The surface this binder covers is mostly helical, a patch of phenylalanine, valine and leucine side chains bordered by charged and polar ones. It belongs to a nucleotide-binding protein from Gammaproteobacteria. The binder is a 73-residue minibinder that lays its first and third helices across the patch.

Target sequence: MSAKILVSDTNIWIDLHRSGLLSTVFALPHHFVTTDFVWRELRQPPGQQLTDLGLTIEGLSGDEVVSLFELRQTLGNSSLADVSCYFLARERRWPLLTGDGALRKSGQQGQLEVRGVLWILDELERHALLSTQQLADALDRMLKAGARLPETECRKRLNRWR

Starting binder: VSAREILERIIRAARAFREYVRRQGADGTREARLLDRALRRAEEIARRGDADDALLEELAERLRRLIRDAYQQ

Modelled complex:
Amino acid sequence: MSAKILVSDTNIWIDLHRSGLLSTVFALPHHFVTTDFVWRELRQPPGQQLTDLGLTIEGLSGDEVVSLFELRQTLGNSSLADVSCYFLARERRWPLLTGDGALRKSGQQGQLEVRGVLWILDELERHALLSTQQLADALDRMLKAGARLPETECRKRLNRWR
Amino acid sequence: VSAREILERIIRAARAFREYVRRQGADGTREARLLDRALRRAEEIARRGDADDALLEELAERLRRLIRDAYQQ
Repeated sequence: MSAKILVSDTNIWIDLHRSGLLSTVFALPHHFVTTDFVWRELRQPPGQQLTDLGLTIEGLSGDEVVSLFELRQTLGNSSLADVSCYFLARERRWPLLTGDGALRKSGQQGQLEVRGVLWILDELERHALLSTQQLADALDRMLKAGARLPETECRKRLNRWR
Repeated sequence: VSAREILERIIRAARAFREYVRRQGADGTREARLLDRALRRAEEIARRGDADDALLEELAERLRRLIRDAYQQ
């Protein structure tokens, strides 16, 4: 089992916040990074809460920012924050942690490893950081709070955990 | 890719960056004002269609430098 450096988007943290899992997620052996563009958009949870827990803002060089804004023009309806996540993951060859369908498609076309919040729950199970009851409860809270997750994949986990 | 296409791409990027800077409340800085002036000049020259490639390349490089400088401030 190898630790990963994971480039996270805004929506992953919103979903984990809704489930009450923020501090637990940072007990995983993975290192979570994001861009300053994502960090500045975070409200609930505020970005400072995440950096206090261990989220790292990975700096872009000035030349990388120029390239980012050029890339932003080719990715249509994607937000600057989302494009910045894809850009960072691509430049560093780090896995992308996102629940957004367009960002997942971009990452897959760039041959990046792409993971979502359900993978994070599987990691919490694998590392024995939560019981199956706690995992089922957290997923249920996340869904009730409006997380948009693949229904079949959610049911598979709930069936296994309950 | 022509010098004109390159300049037009960086003009679009510079417009997007200027809007980002404005939304952050940082459009009053010296670096942001320098970028805004250079962007307006580049837009004017690109519209005319009669500039030589050396001028177009110079404008593109200047815009890149000003974006870089404004971001790092």

Every structure here is computed, and every gain, loss or tie is an estimate, not a measurement. Each mutant is built on the baseline, the best design so far, and compared with it. Mutations always refer to the binder.

Problem: How would you characterise the effect of F17W/Q24W/Y71S on binding?

Solution: Predicted binding suffers badly. In the baseline, F17 on helix 1 rests against target V65 and F69, and Q24 grazes target R40. Y71 on helix 3 hydrogen bonds to target D36 and lies against target F37 and V65. The mutant has no reliable placement. Serine lacks tyrosine's reach and the tryptophans add bulk, but the blame cannot be divided. The starting design stays.

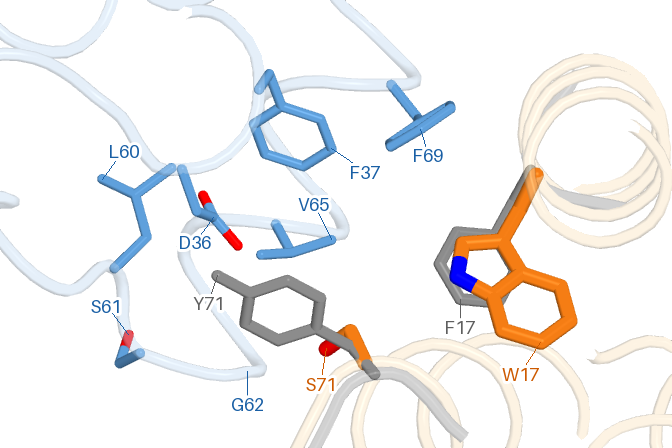
Y71S and F17W laid onto the earlier pose near target D36, F37, V65 and F69, with old side chains gray, new ones orange and target residues blue. These views use one predicted model apiece and draw its polar contacts as dashes; a bond that most other predictions lack is treated as absent in the text.

Problem: What's the binding outcome of R9L?

Solution: A large predicted reduction. R9, on helix 1, has no lasting contact with the target, whereas leucine reaches target Q73. However, the binder shifts, and its Y71 loses contact with target F37. The new contact may come at the expense of the overall fit, and the mutation is dropped.

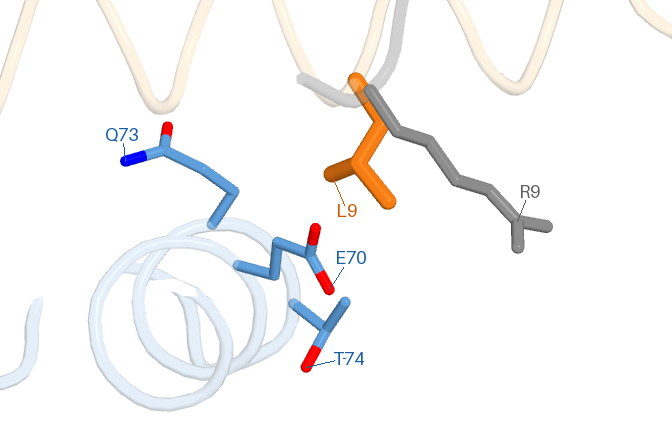
R9L beside target E70, Q73 and T74.

Problem: How does A13V/Q72E alter the interaction?

Solution: The modelled interaction is enhanced. Valine keeps alanine's contacts with target F69 and E70. On helix 3, Q72 only brushes target G62, while glutamate settles against it and hydrogen bonds to its backbone. Binder Y71 also picks up target S61. A carboxylate is a good partner for a backbone NH, which could explain the gain, though neither mutation is tested alone. Both enter the baseline.

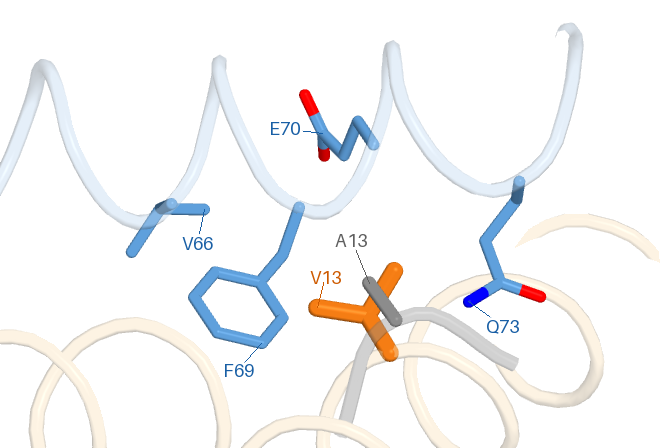
A13V among target V66, F69, E70 and Q73.

Problem: Does A16D make this a better or a worse binder?

Solution: A better one, by prediction. A16, on helix 1, touches only target F69. Aspartate keeps that contact, forms a salt bridge with target R72 and hydrogen bonds to target Q73. Elsewhere, binder V13 reaches target Q73, while binder R68 fits less closely against target D63. The likely benefit is that a short acidic side chain finds polar partners that a methyl group cannot use. A16D is carried forward.

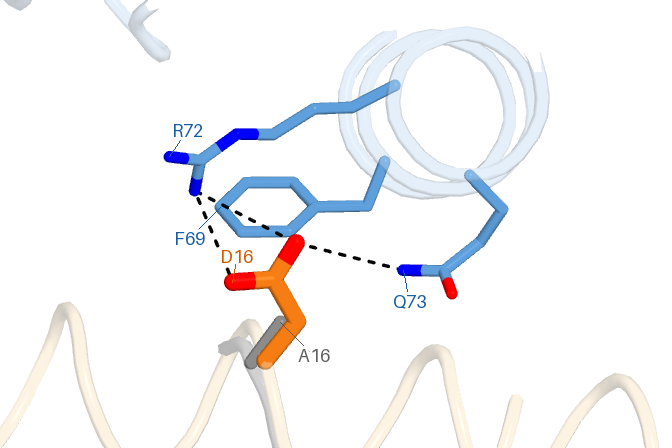
A16D with target F69, R72 and Q73.

Problem: What effect does R9L have on this baseline?

Solution: Predicted binding is essentially unaltered. Leucine again gives position 9 a contact with target Q73, and binder I10 gains one with target E70, but these bring no clear benefit. A mutation that is very costly in the starting design is harmless here, perhaps because the added polar contacts steady the pose. The baseline keeps R9.

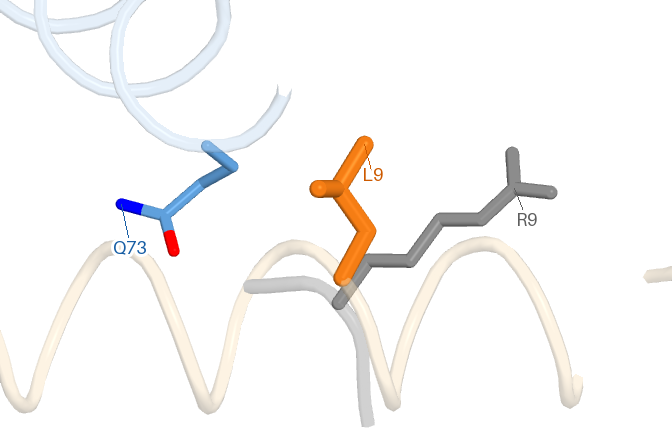
R9L next to target Q73.

Problem: What's the outcome of D16N/Q24Y/R68L?

Solution: A steep drop in expected binding, with no dependable pose. Asparagine removes the charge that D16 pairs with target R72. Leucine removes the charge that R68, on helix 3 beside target G62, pairs with target D63. Tyrosine enlarges a residue that only skims target R40. The lost salt bridges are a plausible cause, though no mutation is isolated, and none is kept.

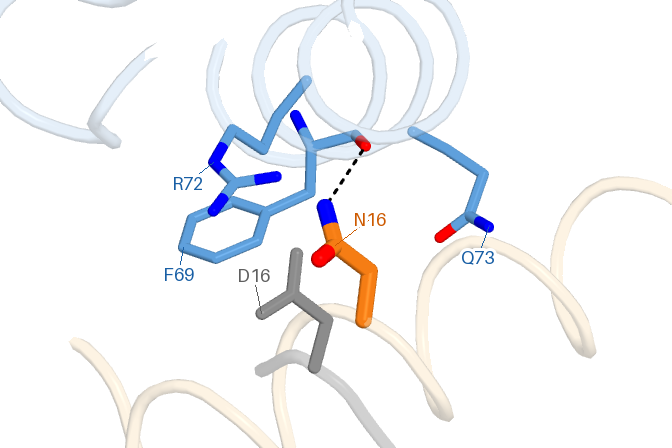
D16N with target F69, R72 and Q73.

Problem: How does V13S/Y20N change the interaction?

Solution: It is predicted to be greatly diminished. V13 sits against target F69, E70 and Q73. Y20, further along helix 1, nestles among target F37, F69 and L80 and hydrogen bonds to target R40. The mutant cannot be placed with confidence. Small polar replacements probably leave this greasy surface poorly covered, and the baseline stands.

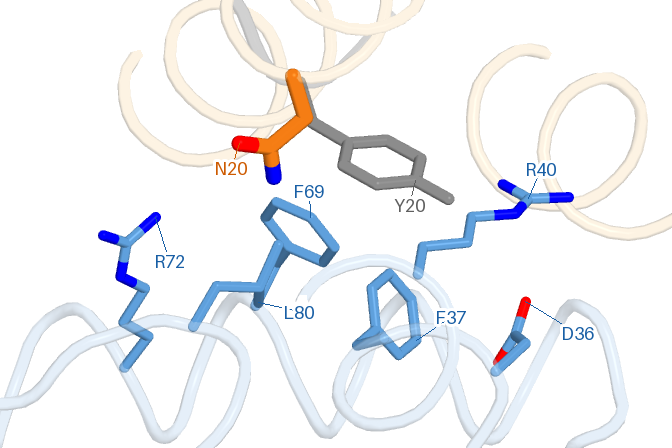
Y20N laid onto the earlier pose, near target F37, R40, F69 and L80.

Problem: Is the binder better or worse with V13F/F17Y?

Solution: Much worse in the prediction, and its position becomes uncertain. Phenylalanine puts a large ring where valine meets target F69, E70 and Q73. Tyrosine adds a hydroxyl where F17 meets the nonpolar target V65 and F69. Crowding or a buried polar group could be responsible. Neither mutation is adopted.

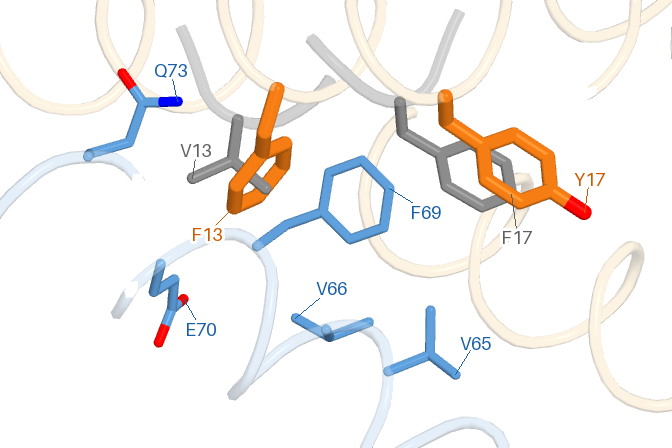
V13F and F17Y near target V65, V66, F69, E70 and Q73.

Problem: How would you describe the effect of R9L/V13A/A70T?

Solution: Predicted binding improves. L9 reaches target Q73, while alanine at 13 gives up that residue and keeps target F69 and E70. Binder I10 gains target E70 and binder R12 gains target Q73, although binder Y71 loses target F37. Position 70, on helix 3, makes no steady contact as alanine or threonine.

Since R9L alone is neutral on this baseline, the gain appears to need V13A, A70T or both. Perhaps the smaller residue at 13 lets its neighbours settle closer. All three mutations join the baseline, alongside A16D and Q72E.

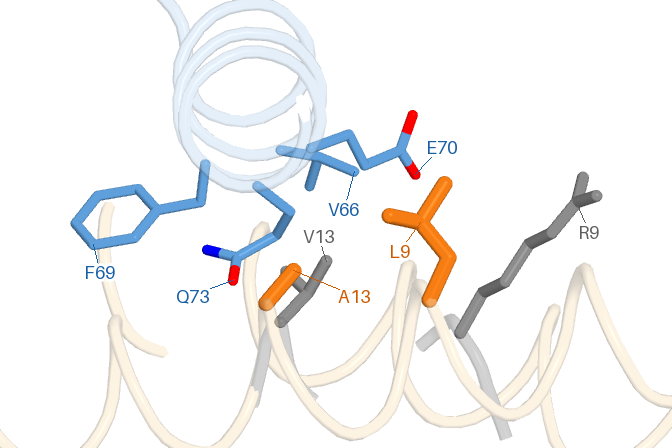
V13A and R9L beside target V66, F69, E70 and Q73.

Problem: What comes of L9I/A13L/E72D?

Solution: A sharp reduction in predicted binding. Leucine at 13 adds target Q73 to alanine's contacts, but isoleucine at 9 loses it. Binder I10 and R12 also let go of target E70 and Q73, respectively. The shorter aspartate at 72 keeps the backbone hydrogen bond to target G62 without lying against it. Extra bulk at 13 may prop helix 1 away, though the other mutations could contribute. The baseline is unchanged.

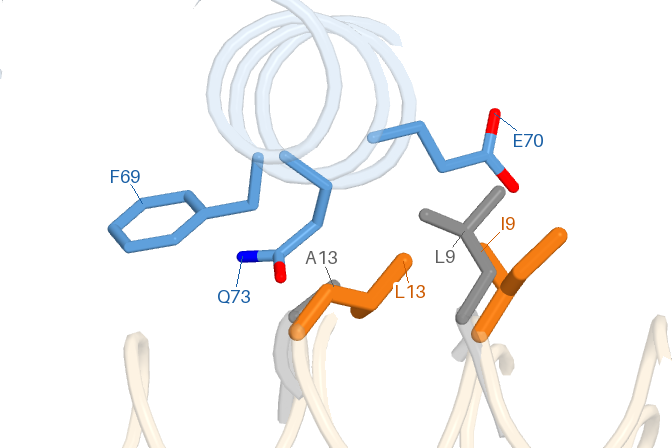
A13L and L9I near target F69, E70 and Q73.

Problem: What does Y20L/I67W do to the interaction?

Solution: The computed interaction is severely diminished, and no trustworthy pose emerges. Leucine is hydrophobic, but it lacks the ring that Y20 sets among target F37, F69 and L80, and the hydroxyl that meets target R40. Tryptophan may also be too large where I67, on helix 3, touches target V66. Both are discarded.

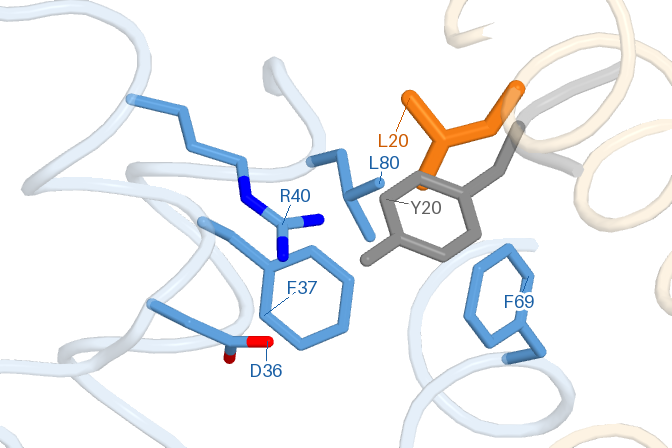
Y20L laid onto the earlier pose, near target F37, R40, F69 and L80.

Problem: Does R12M/A13L/I67F give a better or a worse binder?

Solution: A far worse one is predicted. In the baseline, R12 leans on target Q73, A13 on target F69 and E70, and I67 on target V66. The mutant has no convincing pose to compare. It enlarges residues on both contacting helices, so crowding is a reasonable guess. The baseline holds.

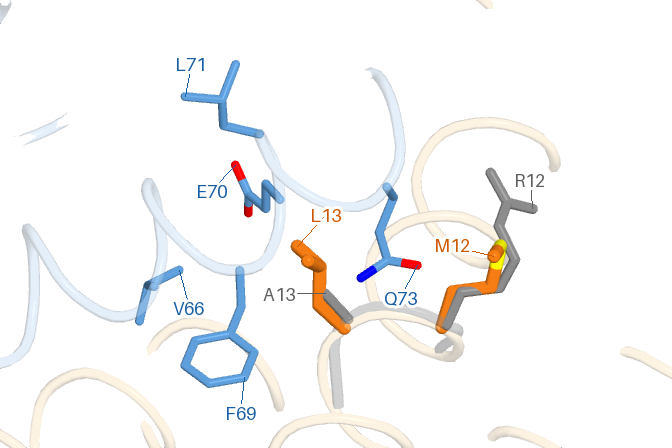
A13L and R12M laid onto the earlier pose, near target V66, F69, E70 and Q73.

Problem: How is binding affected by L9I/R12M/E72Y?

Solution: It is expected to suffer. Isoleucine makes only glancing contact with target E70 and Q73, where leucine sits against Q73. Methionine preserves R12's contact with target Q73, and tyrosine preserves both the contact and the backbone hydrogen bond with target G62. Binder Y71 loses target S61. These small losses may add up, and the mutant is set aside.

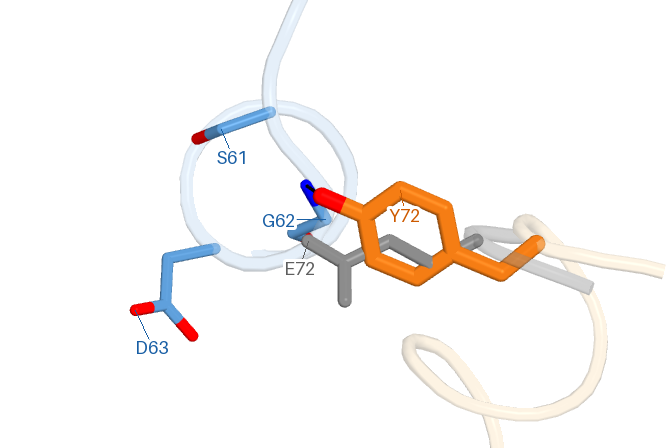
E72Y beside target S61, G62 and D63.

Problem: What's the binding outcome of Y20E?

Solution: A large predicted reduction. Glutamate retains only target L80, losing target F37 and F69 and the hydrogen bond to target R40. An acid might seem a natural partner for that arginine, but no salt bridge appears. This single mutation suggests that the site needs tyrosine's broad ring, in keeping with the mutants containing Y20N and Y20L. Y20 stays.

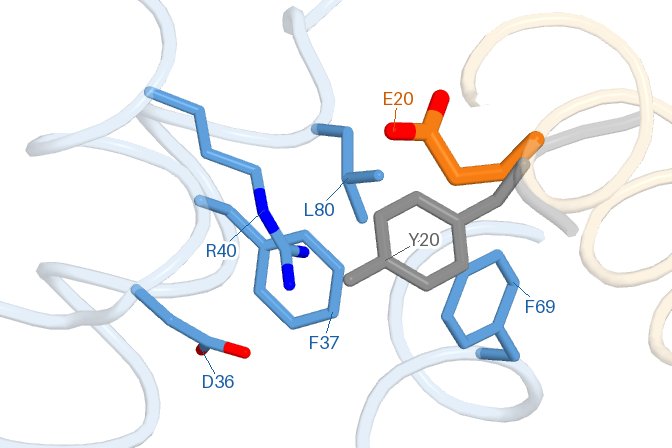
Y20E among target D36, F37, R40, F69 and L80.

Problem: How does V1Q/E31D alter the interaction?

Solution: It leaves the predicted interaction about the same. Position 1 is at the binder's N-terminus and position 31 is on helix 2. Neither holds a contact with the target before or after, which probably explains the indifference. The mutations are not retained.

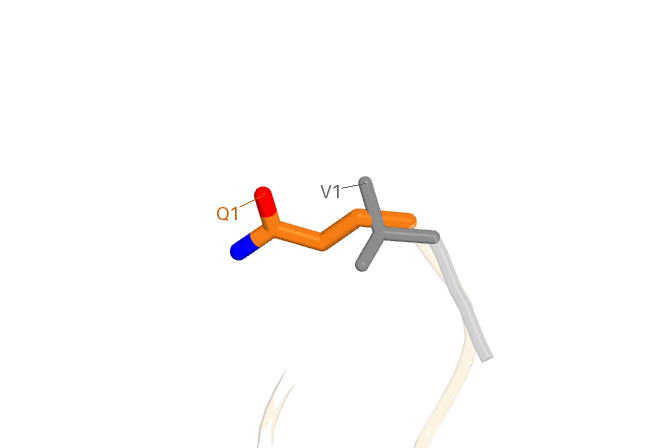
V1Q, with no target residue close enough to be drawn.

Problem: Does Y71T make the binder better or worse?

Solution: Far worse, according to the prediction. Y71 lies against target S61 and V65 and extends its hydroxyl to target D36. With threonine, the binder has no well-defined placement. Threonine also has a hydroxyl, but is presumably too short to cover that surface and reach the aspartate. The baseline keeps Y71.

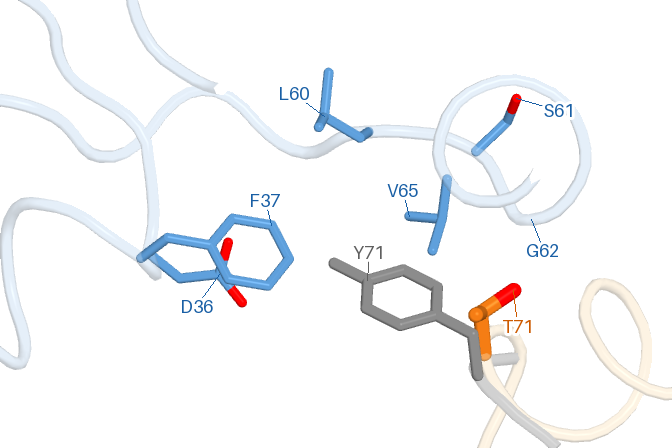
Y71T laid onto the earlier pose, near target D36, S61 and V65.

Problem: How would you characterise the effect of A13H/R64H/Y71I?

Solution: Predicted binding suffers heavily, and the binder adopts a different pose. Position 13 leaves target F69 and E70 for target F37 and a hydrogen bond to target D36. R64, on helix 3, touches target V66 and forms a salt bridge with target E70. Histidine instead meets target F37 and R40 and hydrogen bonds to target E41. Position 71 moves from target D36, S61 and V65 to target F69, R72 and L80. The new contacts apparently cannot replace the old arrangement, and the mutant is not kept.

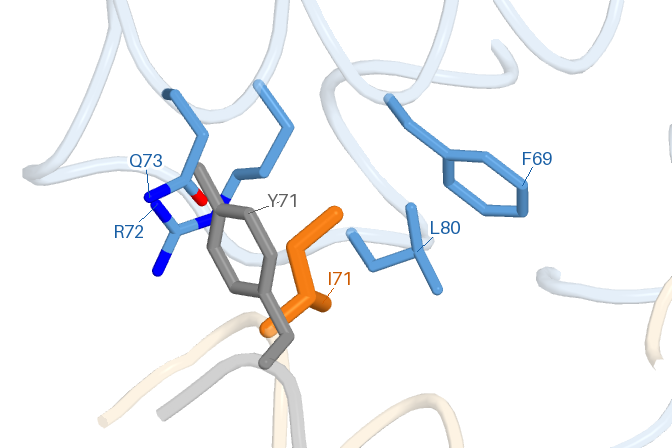
Y71I near target F69, R72, Q73 and L80, with the old binder laid onto the new pose.

The best design overall is therefore R9L/A16D/A70T/Q72E. It has a confidently modelled interface and is predicted to bind far better than the starting design.

Final binder: VSAREILELIIRAARDFREYVRRQGADGTREARLLDRALRRAEEIARRGDADDALLEELAERLRRLIRDTYEQ

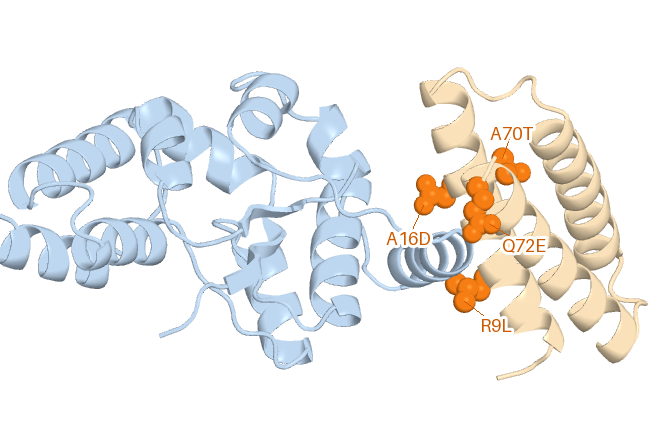
The final complex, with the target pale blue, the binder pale orange and side chains that differ from the start as orange spheres.

So what does this target want? The predictions favor tyrosines at binder positions 20 and 71, where single replacements are very costly. Y20 covers target F37, F69 and L80 and hydrogen bonds to target R40, while Y71 covers target S61 and V65 and hydrogen bonds to target D36. Binder F17 and I67 complete the hydrophobic contact at target V65, F69 and V66, though neither is tested alone.

Around that core, the predictions favor matched polar partners. The clearest case is aspartate at binder position 16, facing target R72 and Q73. The best design also sets glutamate at 72 against the backbone of target G62, Q24 against target R40, and arginines at 64 and 68 against target E70 and D63. Position 13 appears to suit a small nonpolar residue, while leucine at 9 depends on the rest of the design.

The changes to avoid are shrinking either tyrosine and, on the weaker evidence of combined mutations, adding bulk at 13, 17 or 67 or removing the salt bridges. An extra contact is not enough to improve predicted binding if the overall fit is disturbed.